The target is a helix-turn-helix domain-containing protein from Burkholderiales, or possibly one domain of it: MKTPITDATMSPDEFTAALVALGWKQSDFCRKTGVAKQTPSRWANGQTPIQPWVRAYLGAMLEIKRLHAAYVEPGTR

The starting binder is a nanobody, numbered sequentially along its chain: QVQLQESGGGLVQPGGSLRLSCAASGRSSAYLYMGWFRQAPGKGREFVASIFVILGTTDYTDSVKGRFTISRDNAKNTMYLQMNNLKPEDTATYYCARRLSDTPDNSPELYDHWGQGTQVTVSS

Folding the sequences together gives this model.
Amino acid sequence: MKTPITDATMSPDEFTAALVALGWKQSDFCRKTGVAKQTPSRWANGQTPIQPWVRAYLGAMLEIKRLHAAYVEPGTR
Amino acid sequence: QVQLQESGGGLVQPGGSLRLSCAASGRSSAYLYMGWFRQAPGKGREFVASIFVILGTTDYTDSVKGRFTISRDNAKNTMYLQMNNLKPEDTATYYCARRLSDTPDNSPELYDHWGQGTQVTVSS
Repeated sequence: MKTPITDATMSPDEFTAALVALGWKQSDFCRKTGVAKQTPSRWANGQTPIQPWVRAYLGAMLEIKRLHAAYVEPGTR
Repeated sequence: QVQLQESGGGLVQPGGSLRLSCAASGRSSAYLYMGWFRQAPGKGREFVASIFVILGTTDYTDSVKGRFTISRDNAKNTMYLQMNNLKPEDTATYYCARRLSDTPDNSPELYDHWGQGTQVTVSS
């Protein structure tokens, strides 16, 4: 059963882990979302809280990547 | 050093319940999935349940759906497996594990950190 946690704050470690799994640098995040250049580094350092939309966005991108691997490029399970 | 430690196993009658815990100690490294596996004597490790920590979505093997519930307490960095309506075929050593990979597979080879295991025995 899917229960959204997109109202919860995202931890710096979760943010960094999501970028690593997507293969994104912080600059890729900025390019895709339009946030200021220094914003992802402030999040990763714990200097500013990570807004709930970031968790939702990265979670969705990770889910899309996983589903693409499952249904578009199957056979490696 | 990161260590995963299971607890909460034991002997229970059919129809009974147990709650397993998986605590991490040391500095946590990056991970996206935590999961439970089980191993009965003479068998390989079998996927039981997993949780995707970013969205909180869960997956279960068919034989435990509706009976087992995986959950996570972010504040304590602890994962749980609530096991209800236990059956003799649930008897096994249960292991918690975690992985960073974001793949559809539930294969144990994808998990890079494992606990020591806790025994669950369901017998009349």

Every structure and outcome here is a prediction from a computer model, with nothing measured at the bench.

What does D105T do? In the binder's CDR3, D105 lies against the target's R77. The substitution is predicted to be deleterious, so the starting design remains the parent sequence. T105 has no lasting contact with the target, and the binder's L100, D102 and P104 lose their contacts with A17, L62 and A69, respectively. Removing a negative charge beside an arginine may loosen the whole loop.

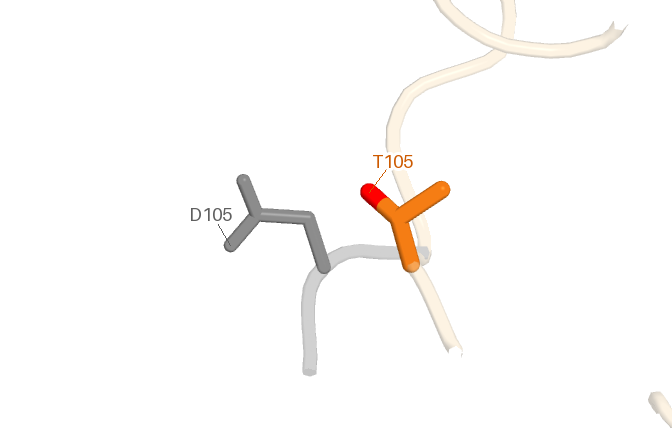
D105T, with the old side chain (gray) laid onto the pose of the new one (orange); target residues are blue in close-ups, but none is near enough to draw here. Only one of the repeated predictions is pictured each time, with dashes for its possible hydrogen bonds; the text counts only contacts that most of the models share.

How does L32F fare? The binder's L32, in CDR1, sits against A17 and L62, which lie on separate target helices. The prediction is strongly deleterious. The model cannot place this mutant with confidence, so there are no new contacts to read, but a rigid aromatic ring is probably too bulky for the space leucine fills.

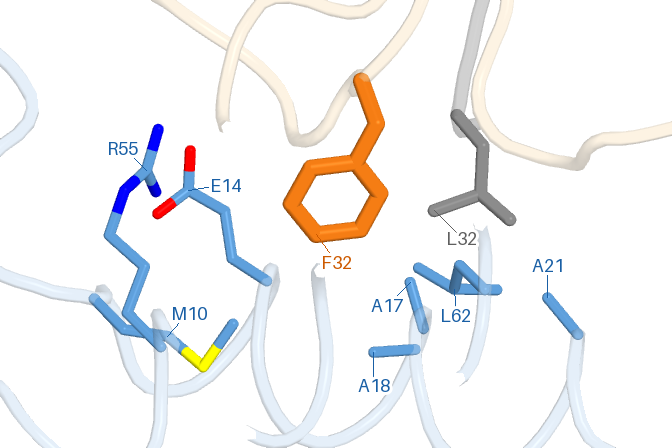
L32F, shown with target residues including A17, A18, A21 and L62.

What about L55T + D102Y + T103W? In the parent sequence, CDR2's L55 rests on the target's G59, while in CDR3, D102 meets L62 and T103 grazes R66. Together they are predicted to be highly deleterious, and no reliable complex emerges. A smaller, more polar residue over G59 could be responsible, as could crowding from the added rings.

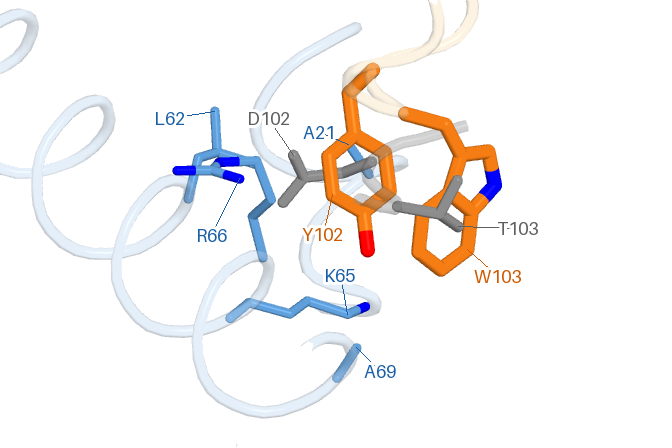
D102Y and T103W near the target's L62, K65, R66 and A69.

What happens with D102N + T103E + P104I? This mutant rewrites the stretch of CDR3 where D102 touches the target's L62, T103 brushes R66, and P104 lies across R66, A69 and A70. It is predicted to be beneficial and becomes the parent sequence.

N102 stays against L62 and hydrogen bonds to both its backbone and R66. Unlike aspartate, asparagine can donate a hydrogen bond as well as accept one, which suits a spot offering both a backbone carbonyl and an arginine. E103 still only skims R66, I104 covers R66, A70 and Y71, and the binder's Y33 gains a hydrogen bond to R66. Better polar pairing and a longer hydrophobic reach may both help, though the credit cannot be divided.

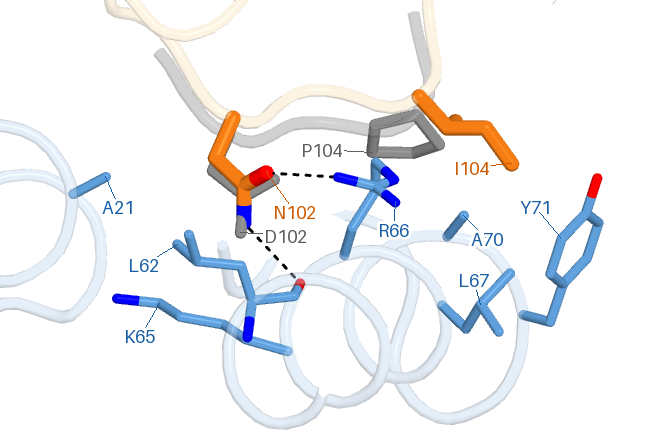
P104I and D102N among target residues including L62, R66, A70 and Y71.

What is the effect of L32G? It removes the binder side chain that spans the target's A17 and L62. The model predicts a strongly deleterious effect and finds no convincing way to dock the mutant. Glycine probably leaves a cavity and makes CDR1 more flexible. Taken with L32F, this suggests a site that needs filling but has limited room.

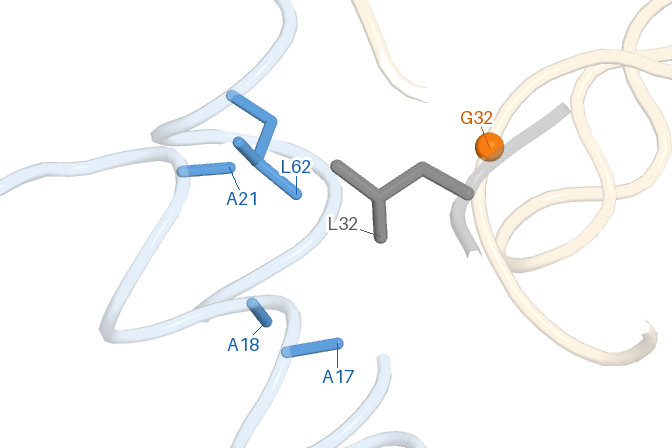
L32G beside the target's A17, A18, A21 and L62.

How does L32F + N102E turn out? The binder's L32 contacts A17 and L62, and its N102 hydrogen bonds to R66 and the L62 backbone. The pair is predicted to be very deleterious, leaving the binding mode unresolved. Glutamate cannot donate a hydrogen bond as asparagine does, but L32F alone had a similar effect on the earlier parent sequence, so this says little about N102E.

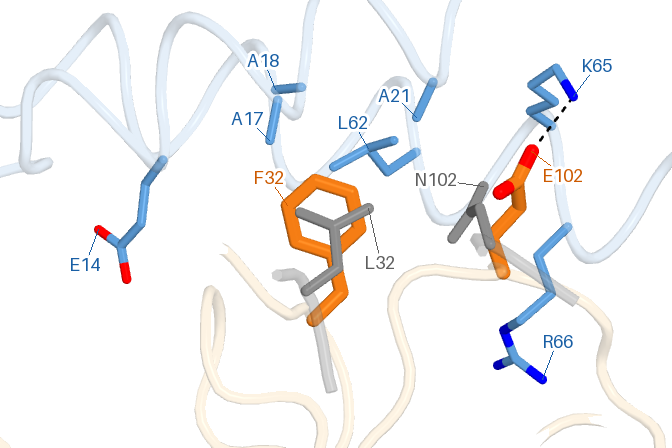
L32F and N102E, with target residues including A17, L62, K65 and R66.

What comes of S28I + L32I + L100A? CDR1's S28 hydrogen bonds to the target's D13, L32 touches A17 and L62, and CDR3's L100 also leans on A17. The combination is predicted to be neutral, and the parent sequence stays as it is.

I28 makes no consistent contact, I32 keeps A17 but not L62, and A100 only grazes A21. Elsewhere the binder's F52 and N102 settle against R66 and its L55 against E63, while I54 loses side-chain packing with R55 and I104 with R66. Gains may be offsetting losses. Isoleucine, which is the size of leucine, appears tolerable at 32 in this company.

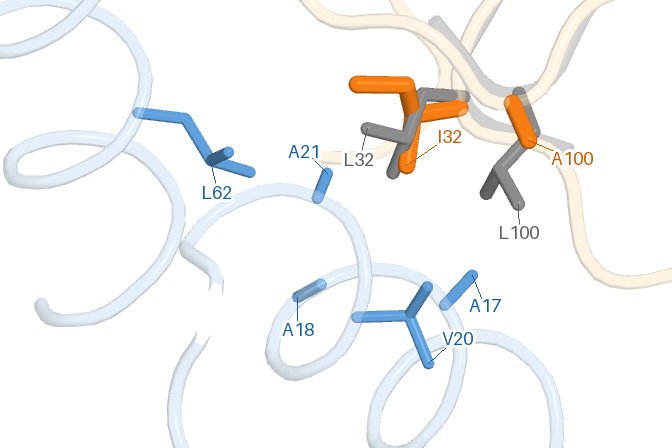
L32I and L100A near the target's A17, V20, A21 and L62.

Where does Y31N + F52M lead? The binder's Y31 has only a glancing contact with A17, whereas F52, in CDR2, covers the target's G59 and L62. This mutant is predicted to be deleterious. N31 has no stable contact, and M52 holds L62 but gives up G59. The binder's A30 picks up D13 and N102 packs against R66, but L32 and L100 come away from the target. A flat ring may suit the exposed helix surface at a glycine better than methionine does, although Y31N could also have unsettled CDR1.

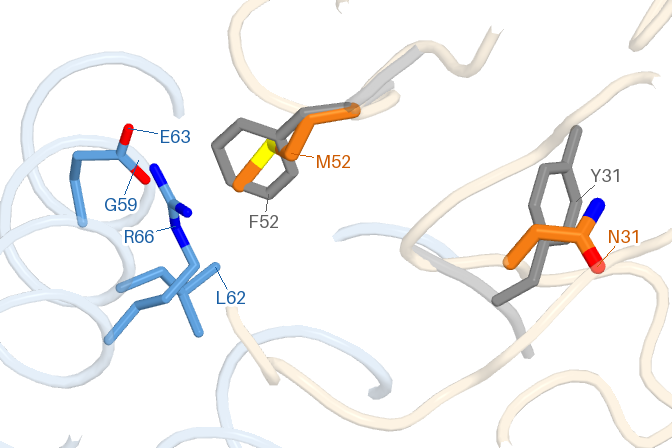
F52M and Y31N, drawn with the target's G59, L62, E63 and R66.

What does I54V + E103Y + I104Y do? CDR2's I54 nestles among the target's M10, E14, R55 and G59, with a backbone hydrogen bond to R55. In CDR3, E103 brushes R66 and I104 meets R66, A70 and Y71. The predicted effect is deleterious.

V54 retains the backbone bond but packs only against M10, and the binder's F52 loses G59. Y103 reaches A69, T76 and R77, hydrogen bonding to the R77 backbone, while Y104 trades Y71 for L67. Valine is just one carbon shorter than isoleucine, yet the thinner packing in CDR2 may outweigh what the tyrosines add. Y104 could also be part of the cost.

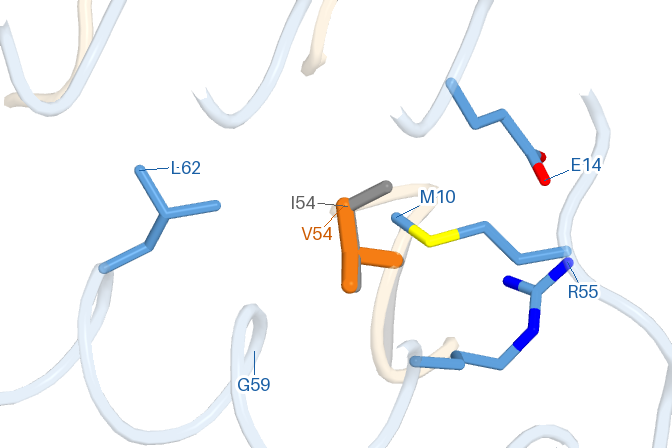
I54V with the target's M10, E14, R55, G59 and L62.

How about A30V + F52H + L100V? The binder's A30 and L100 both touch the target's A17, and F52 lies over G59 and L62. A strongly deleterious result is predicted, with no trustworthy pose. Histidine puts a polar ring on a nonpolar patch, which is one possible cause, but either valine might contribute.

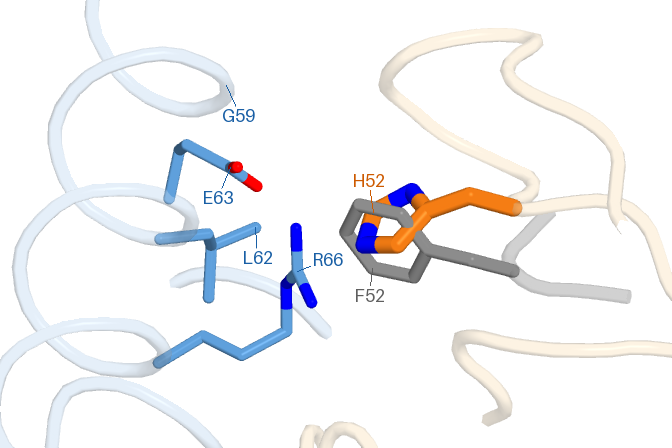
F52H facing the target's G59, L62, E63 and R66.

What happens with Y33G? In the parent sequence, this CDR1 tyrosine hydrogen bonds to the target's R66. The substitution is predicted to be severely deleterious. G33 makes no dependable contact, the binder's L32 loses L62, and F52 slides from G59 and L62 to R66. New contacts from the binder's A30 to D13 and T57 to E63 do not compensate. Beyond its hydrogen bond, the tyrosine probably helps hold neighboring side chains in position.

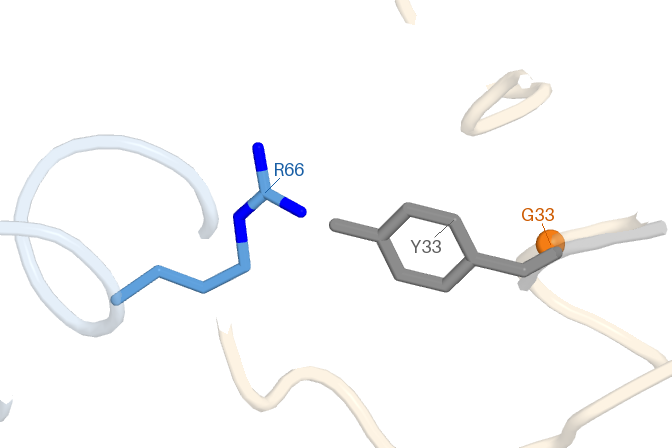
Y33G and the target's R66.

How does S28Q + F52Y + L100E fare? The binder's S28 hydrogen bonds to D13, F52 rests on G59 and L62, and L100 on A17. This set is predicted to be strongly deleterious, and the model settles on no clear complex. Adding a hydroxyl at 52 and a charge at 100 may bury polar groups without partners, though no single substitution can be blamed.

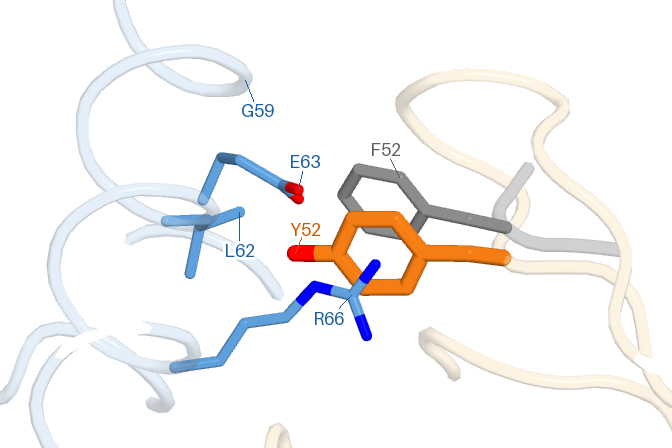
F52Y alongside the target's G59, L62, E63 and R66.

What about S28Y? The binder's serine offers a hydrogen bond to the target's D13. Tyrosine here is predicted to be beneficial, and this mutant takes over as the parent sequence. Y28 packs against D13 in place of that bond. An exposed hydrogen bond competes with water, so covering more of the helix may be worth more.

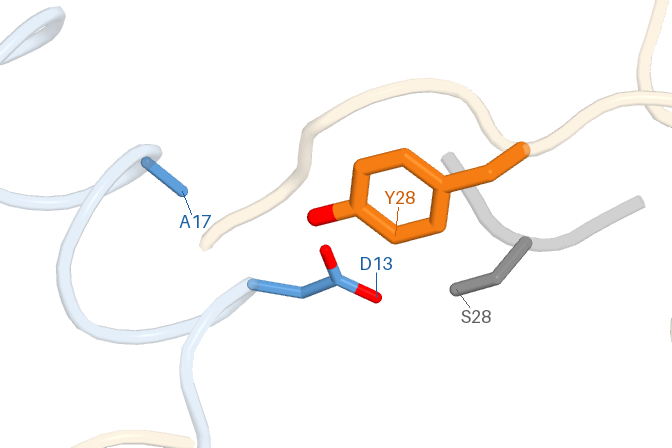
S28Y next to the target's D13 and A17.

What comes of Y28S + A30L? The binder's Y28 lies against D13, and A30 now makes only faint contact with A17. The pair is predicted to be beneficial and is carried forward as the parent sequence. The restored S28 just grazes D13, while L30 stretches across D13, T16 and A17. Because this mutant differs only by A30L from the parent sequence before S28Y, and outdoes both, leucine earns the credit. It probably covers this helix more effectively than a tyrosine at 28.

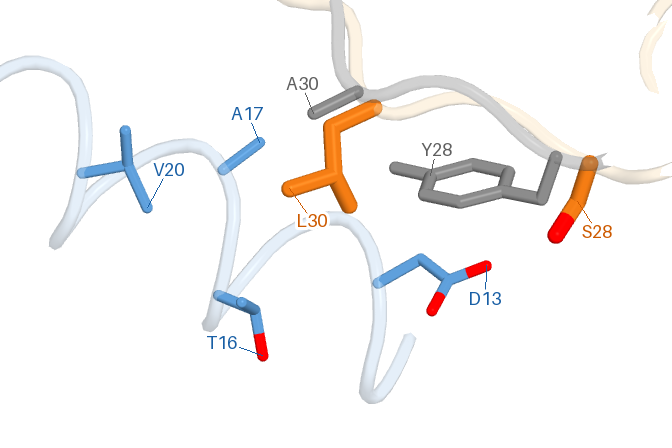
A30L and Y28S by the target's D13, T16, A17 and V20.

What is the effect of E103S? In the current parent sequence, the binder's E103 forms a salt bridge with the target's R77. The change is predicted to be neutral and is not kept. S103 merely brushes R66. R77 is the terminal residue of the modelled chain and is likely mobile and well solvated, so the salt bridge may add little.

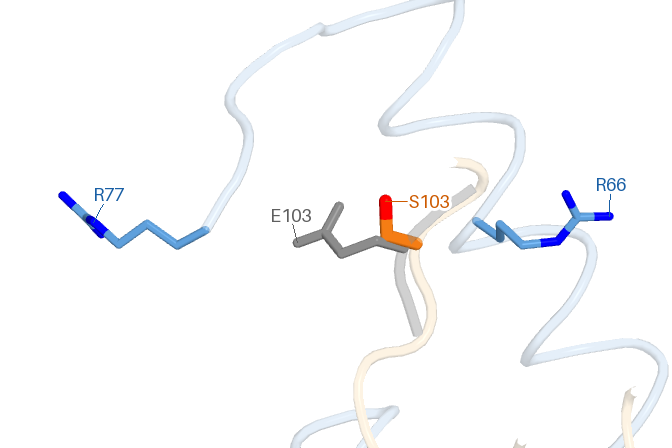
E103S with the target's R66 and R77.

Where does L30I + Y33R + L55F lead? The binder's L30 covers D13, T16 and A17, Y33 hydrogen bonds to R66, and L55 sits on G59. The prediction is strongly deleterious.

The binder shifts on the target. I30 loses T16, R33 brings its positive charge close to R66, and F55 spreads over A56, G59, A60 and E63. The binder's F52 and T57 gain E63, and its D59 forms a salt bridge with R66. However, I54 leaves M10 and E14, and the framework's R72 loses its salt bridge to E14. Charge repulsion or the larger ring may be pushing the binder out of place, and the added contacts do not make up for it.

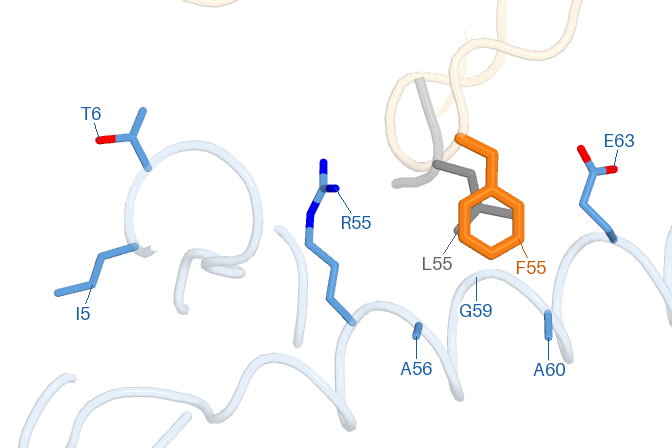
L55F among target residues including A56, G59, A60 and E63.

What does E103Y do by itself? It replaces the binder glutamate that pairs with the target's R77. The predicted outcome is neutral, so the parent sequence is retained. Y103 packs against R77, as does the binder's L110, and D105 takes over the salt bridge. Position 103 seems permissive, which suggests that the cost of I54V + E103Y + I104Y came from its other substitutions.

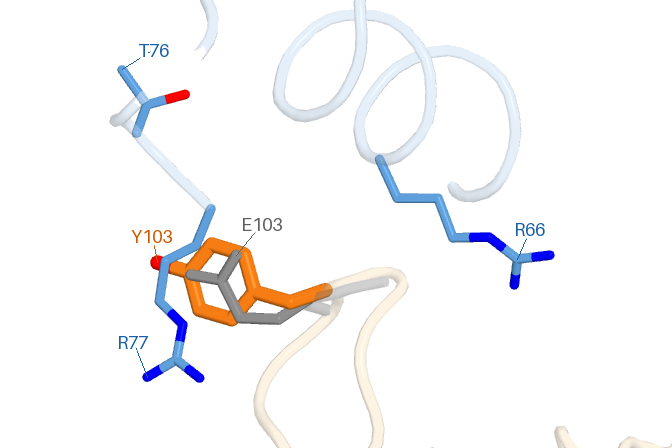
E103Y near the target's R66, T76 and R77.

How does Y31L + L55I turn out? The binder's Y31 lightly touches A17, and L55 rests on G59. The mutant is predicted to be highly deleterious, with no well-defined pose. Such sparse contacts do not explain so large an effect. Isoleucine branches closer to the backbone and may fit poorly over G59, or Y31 may support the shape of CDR1.

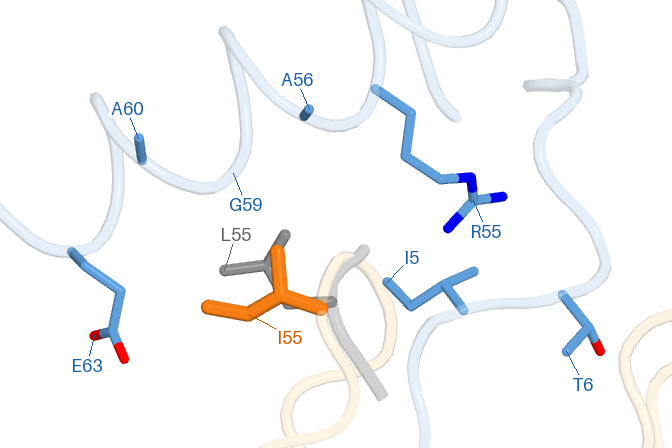
L55I with target residues including R55, A56, G59 and E63.

The best design overall carries A30L + D102N + T103E + P104I. It has a confidently modelled interface and is predicted to bind far better than the starting nanobody: QVQLQESGGGLVQPGGSLRLSCAASGRSSLYLYMGWFRQAPGKGREFVASIFVILGTTDYTDSVKGRFTISRDNAKNTMYLQMNNLKPEDTATYYCARRLSNEIDNSPELYDHWGQGTQVTVSS

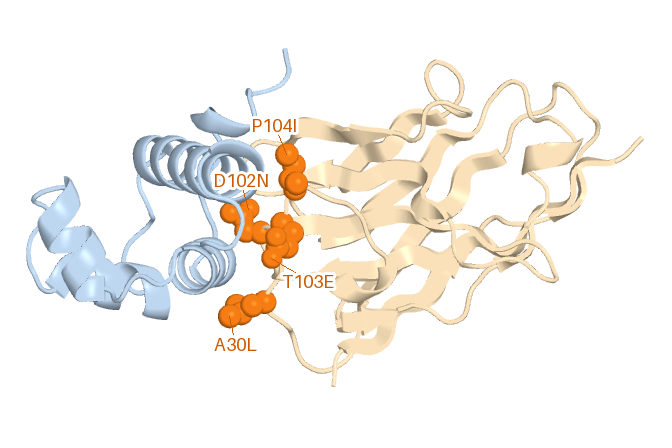
The final complex, with the target in pale blue, the binder in pale orange, and side chains that differ from the start as orange spheres.

The predictions favor a binder that lays closely fitting hydrophobic side chains across the target's helices, especially over A17, G59 and L62. In the binder's CDR1, that means leucine at 30 to cover D13, T16 and A17, and a medium aliphatic residue at 32, where both glycine and phenylalanine are best avoided. Y33 should stay as a partner for the target's R66, and putting a positive charge there looks risky.

In CDR2, the favored residues are F52 over G59 and L62, I54 among M10, E14, R55 and G59, and L55 over G59, supported by backbone hydrogen bonds to R55 and the framework R72 salt bridge to E14. Every mutant altering 52, 54 or 55, or Y31 in CDR1, is predicted to be deleterious, though each carried other substitutions too.

In CDR3, the predictions favor N102, which can hydrogen bond to both the L62 backbone and R66, together with a hydrophobic I104 reaching A70 and Y71. D105 is worth keeping, while 103 accepts small, acidic or aromatic side chains. Above all, they argue against gaining contacts at the edge at the expense of the snug fit around the target's G59 and L62.